The target is a surface antigen from Intrasporangiaceae.

Target sequence: MCRGLGLGSSASAVCSAVRSLFGPLSIGGYRAGDSGDHGAGKAADIMVDNFAEGDAIAAFVMAHAGELNVKYVIWKQRIWHPGGGWKAMADRGSPTQNHYDHVHVSVN

Starting antibody Fv, numbered sequentially along each chain: VH: EVQLVQSGAEVKKPGESLKISCKGSGYSFTRYFIGWVRQMPGKGLEWMGIIFPGSSRIRYSPSFQGQVTISADKSISTAYLQWSSLKASDTAMYYCARLEVSYSSAAAFDYWGQGTLVTVSS VL: QSVLTQPPSVSGAPGQRVTISCTGSSSINIGRIFVHWYQQLPGTAPKLLIYGNNKRPSGVPDRFSGSKSGTSASLAITGLQSEDEADYYCQSFIYSDSIFVFGGGTKLTVL

Structure prediction before any mutation:
């Protein structure tokens, strides 16, 4: 269900796990020319309909972070790494840049 | 305290429709999935499907896809399970249960309704 | 067909230890999924007993424990008491099929 998105194997596993529980969601994350995780196919951007959905998706990914090879999650202007808590991030100037309309998942 | 309170027992005839309910209280209804589980007389637990009331996303077990409809009304914190045409083989206990996805390392059904007994007989 | 297999019944005397196994089919890697356990007392709704393989919710006595080894998960009950007589179910979420799967259930009889 996640083929053709430009994601590597671990990020595709995140996509598949999230869609298996939450159904068909808009998921992207590959960005040609990007030097970071998006350019390497190691990041998934999971678009959400509302904050309740995003909170549930982030919690699910965090609960399964070991199986999904998760490096970090960004949601609602906060970042989470396995083994830690949520940490606030600087305001980047828009709801999209601050991750209020999607859950970002980077994998190792 | 988290509670899931289900509608009362039903006695129906084959071919009749039915909608049973599960009202959640003591928690934010739109932030958790509600699942439906069937237990036929003397048998085990069978997952039927889940709904996320916050976005109305629904997943059905393959065994129940097309057999029932799951829905929710978030304005009254209530999930529903319904049949358009009951069969005698639908005679069972039906449970709703809340799915907790935020527990570290787990997605489990942490609170259960008391069950709704549905009896379908001619 | 159930992808999680439990023995149909187990028994033990008061004060003894019993274990209930939950084994995944060949397509299910128990070592890579979380297993939860539920207790269903006669005439009542199921109750979450163990989650995340080995964690107890508040109010569940420490004589109930969960573990995994290889292809199998186990629920152990020590200091067996007459009120432990119930049906016990394991459960997991299987990503590939988008399903929650319960084991077939185990009836525990206290002798």
């Amino acid at each position: 269900m996640c083929r053709g998105l430009g994601l590597g194997s671990s990020a595709s596993a995140v996509c598949s796990a999230v869609r298996s529980l939450f159904g068909p969601l808009s998921i992207g994350g590959y960005r040609a020319g990007d030097s970071g995780d998006h350019g390497a196919g190691k990041a998934a951007d999971i678009m959400v309909d509302n904050f309740a959905e995003g909170d549930a998706i982030a919690a699910f990914v965090m609960a399964h972070a070991g199986e999904l090879n998760v490096k970090y999650v960004i949601w609602k202007q906060r970042i989470w790494h396995p083994g830690g808590g949520w940490k606030a991030m600087a305001d980047r100037g828009s709801p999209t840049q601050n991750h209020y309309d999607h859950v970002h998942v980077s994998v190792n | 305290e988290v509670q899931l309170v289900q509608s009362g027992a039903e006695v129906k005839k084959p071919g009749e429709s039915l909608k049973i309910s599960c009202k959640g209280s003591g928690y934010s209804f739109t932030r958790y999935f509600i699942g439906w589980v069937r237990q036929m007389p003397g048998k085990g637990l069978e997952w039927m499907g889940i709904i996320f009331p916050g976005s109305s996303r629904i997943r059905y077990s393959p065994s129940f896809q097309g057999q029932v409809t799951i829905s929710a009304d978030k304005s009254i914190s209530t999930a529903y399970l319904q049949w358009s045409s009951l069969k005698a083989s639908d005679t069972a206990m039906y449970y709703c249960a809340r799915l907790e996805v935020s527990y570290s390392s787990a997605a489990a059904f942490d609170y259960w309704g008391q069950g709704t007994l549905v009896t379908v007989s001619s | 067909q159930s992808v999680l297999t439990q023995p149909p019944s187990v028994s033990g005397a008061p004060g003894q230890r019993v274990t209930i196994s939950c084994t995944g089919s060949s397509s299910i890697n128990i070592g890579r999924i979380f297993v939860h356990w539920y207790q269903q007392l006669p005439g009542t709704a199921p109750k979450l007993l163990i989650y995340g393989n080995n964690k107890r919710p508040s109010g569940v006595p420490d004589r109930f424990s969960g573990s995994k080894s290889g292809t199998s998960a186990s629920l152990a009950i020590t200091g067996l008491q007459s009120e432990d007589e119930a049906d016990y179910y394991c459960q997991s979420f299987i990503y590939s099929d988008s399903i929650f799967v319960f084991g077939g259930g185990t009836k525990l009889t206290v002798l």

All structures and binding effects here are computed rather than measured, so they may be mistaken.

## Mutant 1

Q: VL Y95, in CDR-L3, rests against target A17, F60 and H64 and hydrogen-bonds to H64. Does Y95F impair binding?

A: No, it is predicted to improve binding, and this mutant becomes the reference, the design on which further substitutions are made. Phenylalanine loses the hydrogen bond but keeps all three packing partners, suggesting that this largely nonpolar patch suits a ring without a hydroxyl.

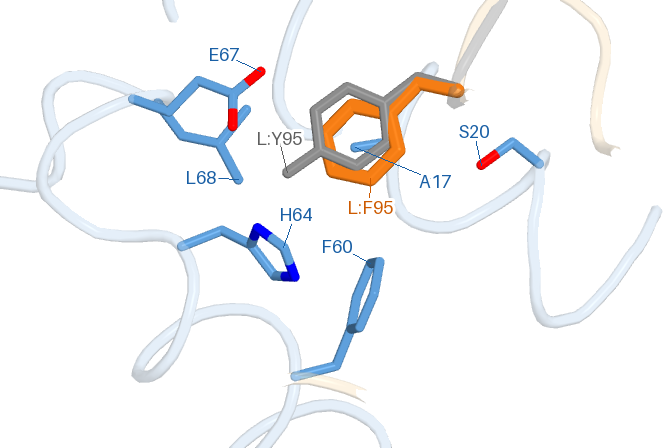
VL Y95F, with the old side chain gray, the new one orange and target residues, including A17, F60 and H64, blue. Only one of the repeated predictions is pictured each time, with dashes for its possible hydrogen bonds; the text counts only contacts that most of the models share.

## Mutant 2

Q: In CDR-H1, VH R31 forms a salt bridge with target D55, and VH F33 lies against target L21 and F22. What's the binding outcome of R31Y with F33V?

A: A large predicted reduction, so the reference stays. No reliable bound structure emerges, leaving no contacts to explain the drop or separate the two substitutions.

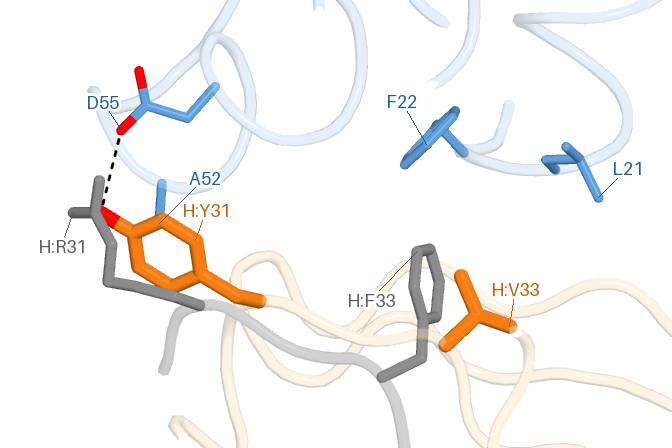
VH R31Y and F33V beside target L21, F22, A52 and D55.

## Mutant 3

Q: VH S55, in CDR-H2, hydrogen-bonds to target E53, while VH Y103, in CDR-H3, contacts target M62 and A63. Can you tell me whether S55R with Y103R damages the interface?

A: Yes, binding likely suffers greatly, and neither is kept. VH R55 makes salt bridges with target D49 and E53, but VH R57 loses its own bridge to D49, and VH G54 its bond to target N50. VH R103 only grazes target A63. Disturbed CDR-H2 contacts, lost CDR-H3 packing or both may be responsible.

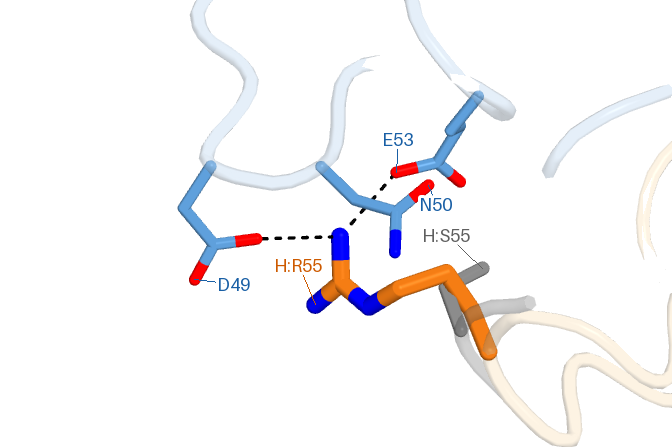
VH S55R beside target D49, N50 and E53.

## Mutant 4

Q: VH R59 hydrogen-bonds to the backbone of target S20 and leans on L21, and VH V101 meets target A56. Does R59T with V101M compromise binding relative to the reference?

A: Yes, severely in the prediction, so both are dropped. The antibody cannot be placed with confidence, leaving the cause uncertain. Threonine may be too short to reach the target backbone, or methionine too long for its space.

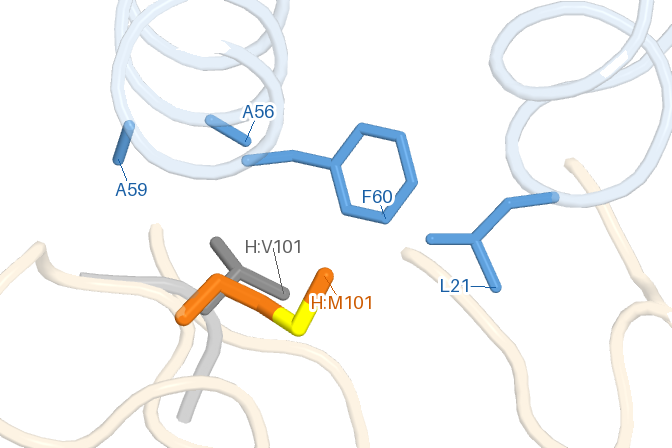
VH V101M beside target L21, A56, A59 and F60.

## Mutant 5

Q: Neither VH S104 nor VL I99 makes lasting contact with the target. Does VH S104E with VL I99P impair binding?

A: No, modelled binding improves, and both enter the reference. VH E104 has no stable partner either, but VL P99 settles against target S20, and VL S96 gains a backbone hydrogen bond to that residue. Proline may hold CDR-L3 in a useful shape, although the pair's effects cannot be separated.

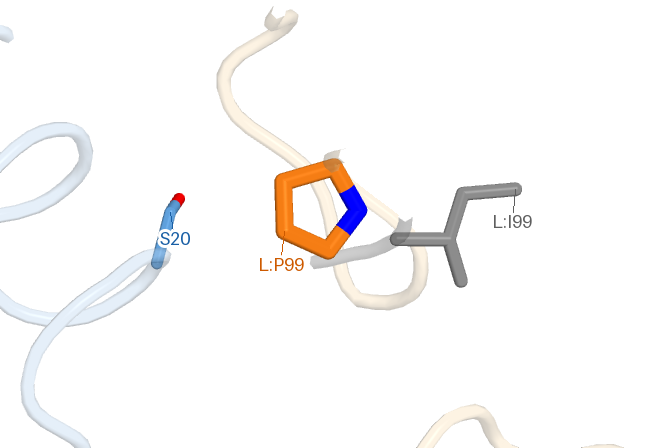
VL I99P beside target S20.

## Mutant 6

Q: VL S96 now has that backbone bond to target S20. What's the binding outcome of S96Y?

A: A predicted reduction, so serine stays. The tyrosine lies against target S16, the bond to S20 disappears, and VH R59 loses contact with target F22. The bulky ring may shift how the antibody sits.

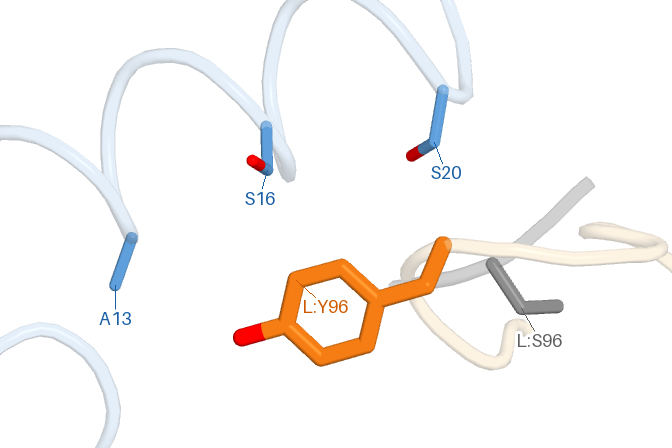
VL S96Y beside target A13, S16 and S20.

## Mutant 7

Q: VH F33 contacts target L21 and F22, while VH S102 just brushes target A63. Could you say whether F33V with S102T damages the interface?

A: No, binding likely holds, and the reference is unchanged. VH V33 loses its grip on the target, and VH T102 only skims target A59 and A63. VH F52 picks up target F22, perhaps compensating. This suggests that mutant 2 suffers from VH R31Y or from the combination.

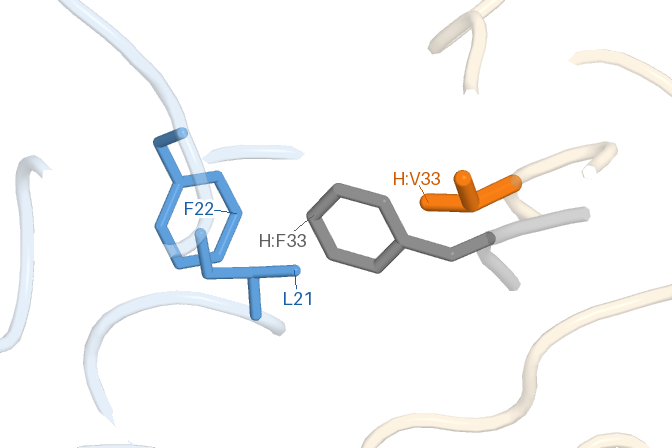
VH F33V beside target L21 and F22.

## Mutant 8

Q: VL S96 bonds to target S20 through the backbone. Does S96G compromise binding relative to the reference?

A: No, it is predicted to match the reference, which is retained. Glycine keeps the same bond, so the serine side chain seems dispensable.

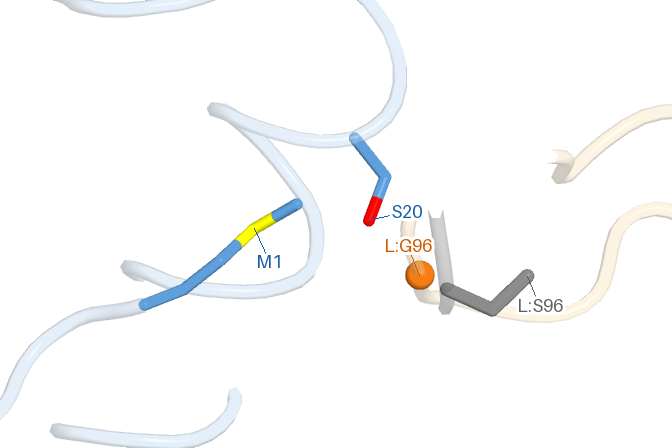
VL S96G beside target M1 and S20.

## Mutant 9

Q: VL F95 nestles among target A17, H64, E67 and L68. Does F95N impair binding?

A: Yes, computed binding is badly impaired, and phenylalanine stays. Asparagine contacts target S16 and A17 and hydrogen-bonds to S20, but gives up H64, E67 and L68. A new polar bond apparently cannot replace the ring's broad packing.

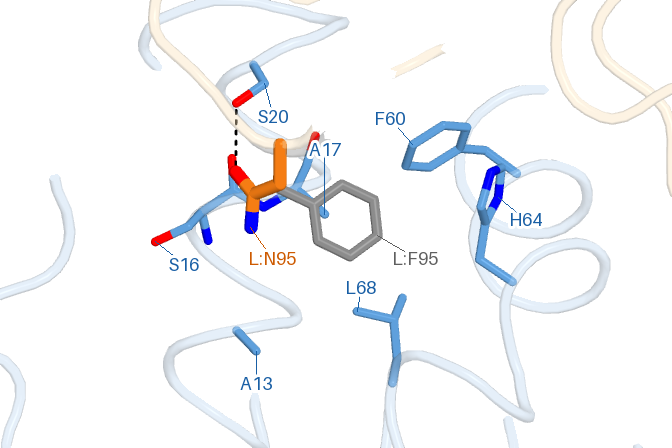
VL F95N beside target S16, A17, S20, H64 and L68.

## Mutant 10

Q: VH Y103 now rests on target M62 and W80, while VL K55, in CDR-L2, has no consistent contact. What's the binding outcome of VH Y103E with VL K55N?

A: No meaningful shift is predicted, and neither is adopted. VH E103 only grazes target M62, A63 and W80, and VL N55 remains unengaged. The tyrosine's packing appears to contribute little.

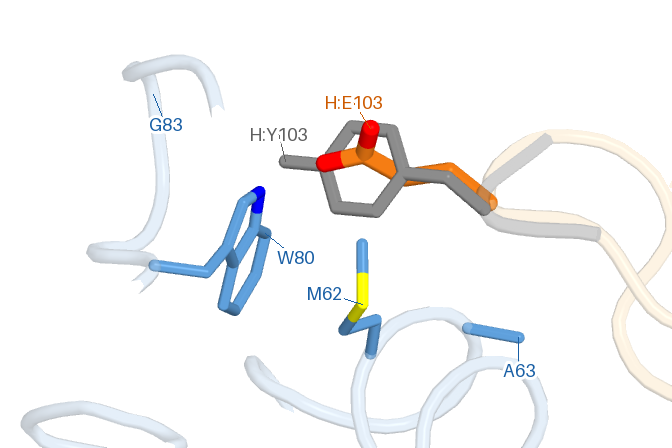
VH Y103E beside target M62, A63 and W80.

## Mutant 11

Q: VH G54 makes a backbone hydrogen bond to target N50, and VH Y103 meets target M62 and W80. Can you tell me whether G54S with Y103E damages the interface?

A: No, binding likely holds, and the reference stands. VH S54 keeps the backbone bond and adds another to target N50, while VH E103 contacts target M62. The added bond may merely replace one with water.

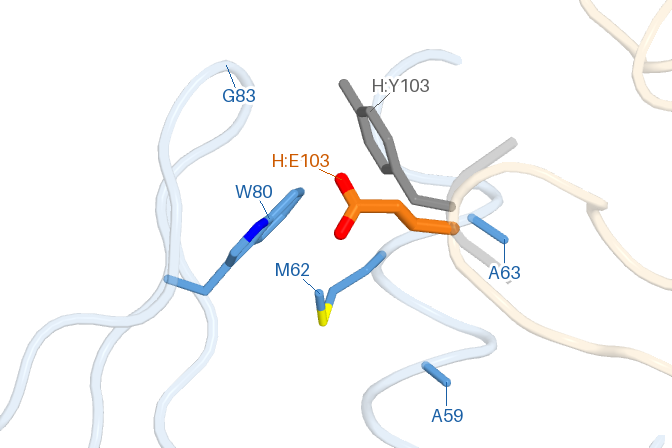
VH Y103E beside target A59, M62, A63 and W80.

## Mutant 12

Q: VH T30 lightly touches target A52, and VH F33 covers target L21 and F22. Does T30I with F33L compromise binding relative to the reference?

A: No, expected binding is about equal, and neither is carried forward. Both positions keep their contacts, so leucine seems an adequate hydrophobic stand-in for the ring.

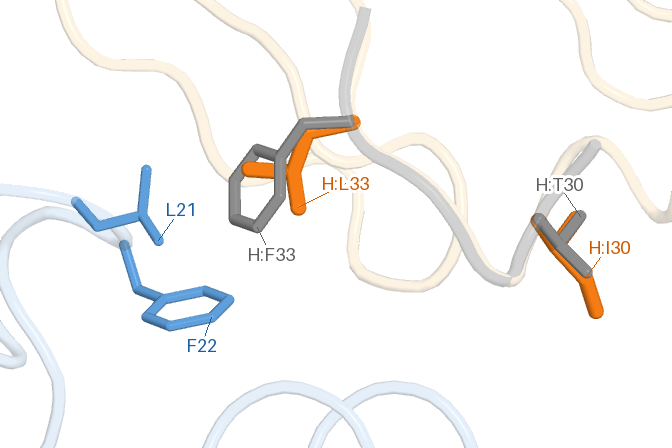
VH F33L and T30I, shown with target L21 and F22.

## Mutant 13

Q: VL S96 has its backbone bond to target S20, and VL F100 sits against target L21. Does S96T with F100V impair binding?

A: No; predicted binding is left intact, and the reference remains. Both interactions fade, but new ones, including VL R32 against target E67, may offset them. Since the bond to S20 can go without evident cost, bulk looks the likelier problem with VL S96Y.

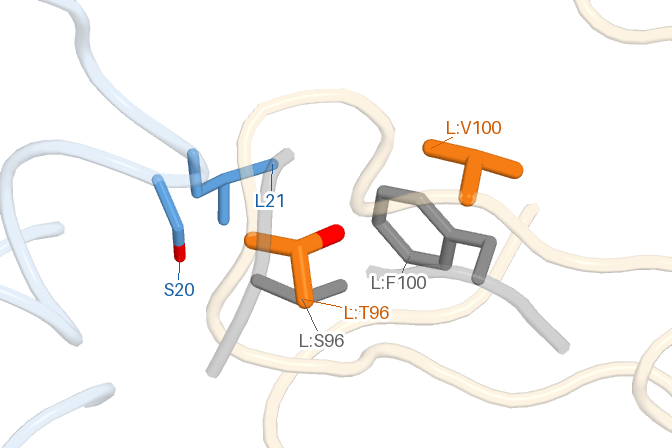
VL S96T and F100V beside target S20 and L21.

## Mutant 14

Q: VH R31 pairs with target D55, and VH Y103 rests on target M62 and W80. What's the binding outcome of R31S with Y103P?

A: A predicted improvement, and both join the reference. VH S31 gives up the salt bridge and just brushes target A52. VH P103 fits against target A59 and M62, while VL F34 gains target A63 and VL F95 regains target F60. Proline may seat CDR-H3 better against this helix, but neither substitution is tested alone.

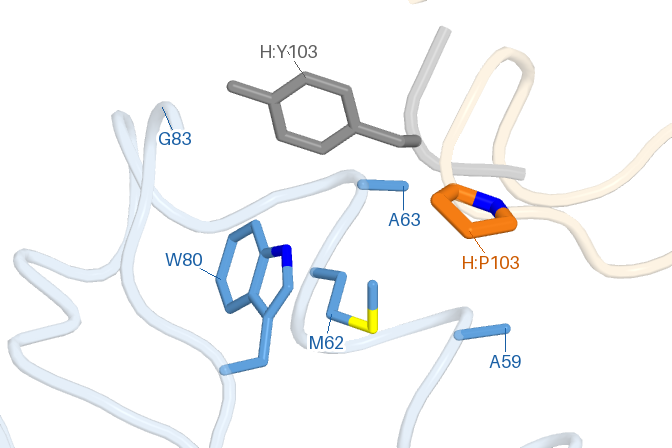
VH Y103P beside target A59, M62, A63 and W80.

## What the predictions favor

Mutant 14 is the best design overall, with far better predicted binding than the start. It carries VH R31S, Y103P and S104E, and VL Y95F and I99P.

Final sequence: VH: EVQLVQSGAEVKKPGESLKISCKGSGYSFTSYFIGWVRQMPGKGLEWMGIIFPGSSRIRYSPSFQGQVTISADKSISTAYLQWSSLKASDTAMYYCARLEVSPESAAAFDYWGQGTLVTVSS VL: QSVLTQPPSVSGAPGQRVTISCTGSSSINIGRIFVHWYQQLPGTAPKLLIYGNNKRPSGVPDRFSGSKSGTSASLAITGLQSEDEADYYCQSFIFSDSPFVFGGGTKLTVL

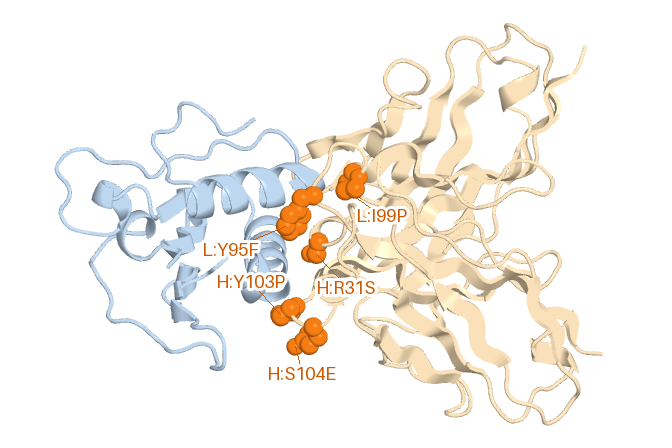
The final complex, with the target pale blue, the binder pale orange and side chains that differ from the start as orange spheres.

The predictions favor hydrophobic packing against the target's helices. The clearest case is VL 95, where phenylalanine, among target A17, F60, H64 and L68, beats both tyrosine and asparagine. Nearby, VL F93 covers target L21, and the compact VH V101 meets target A56 and F60. Prolines at VH 103 and VL 99 appear favorable, though each arrives with another substitution.

They also favor preserving the polar contacts of CDR-H2: VH G54 with target N50, VH S55 and R57 with target E53, and the long VH R59 with the target backbone at R19 and S20. Smaller hydrophobic residues can be tolerated at VH 33 and VL 100, and VL 96 accepts glycine, serine or threonine.

They argue against a small polar residue at VL 95, a bulky ring at VL 96, and the VH pairs R31Y with F33V, S55R with Y103R, and R59T with V101M.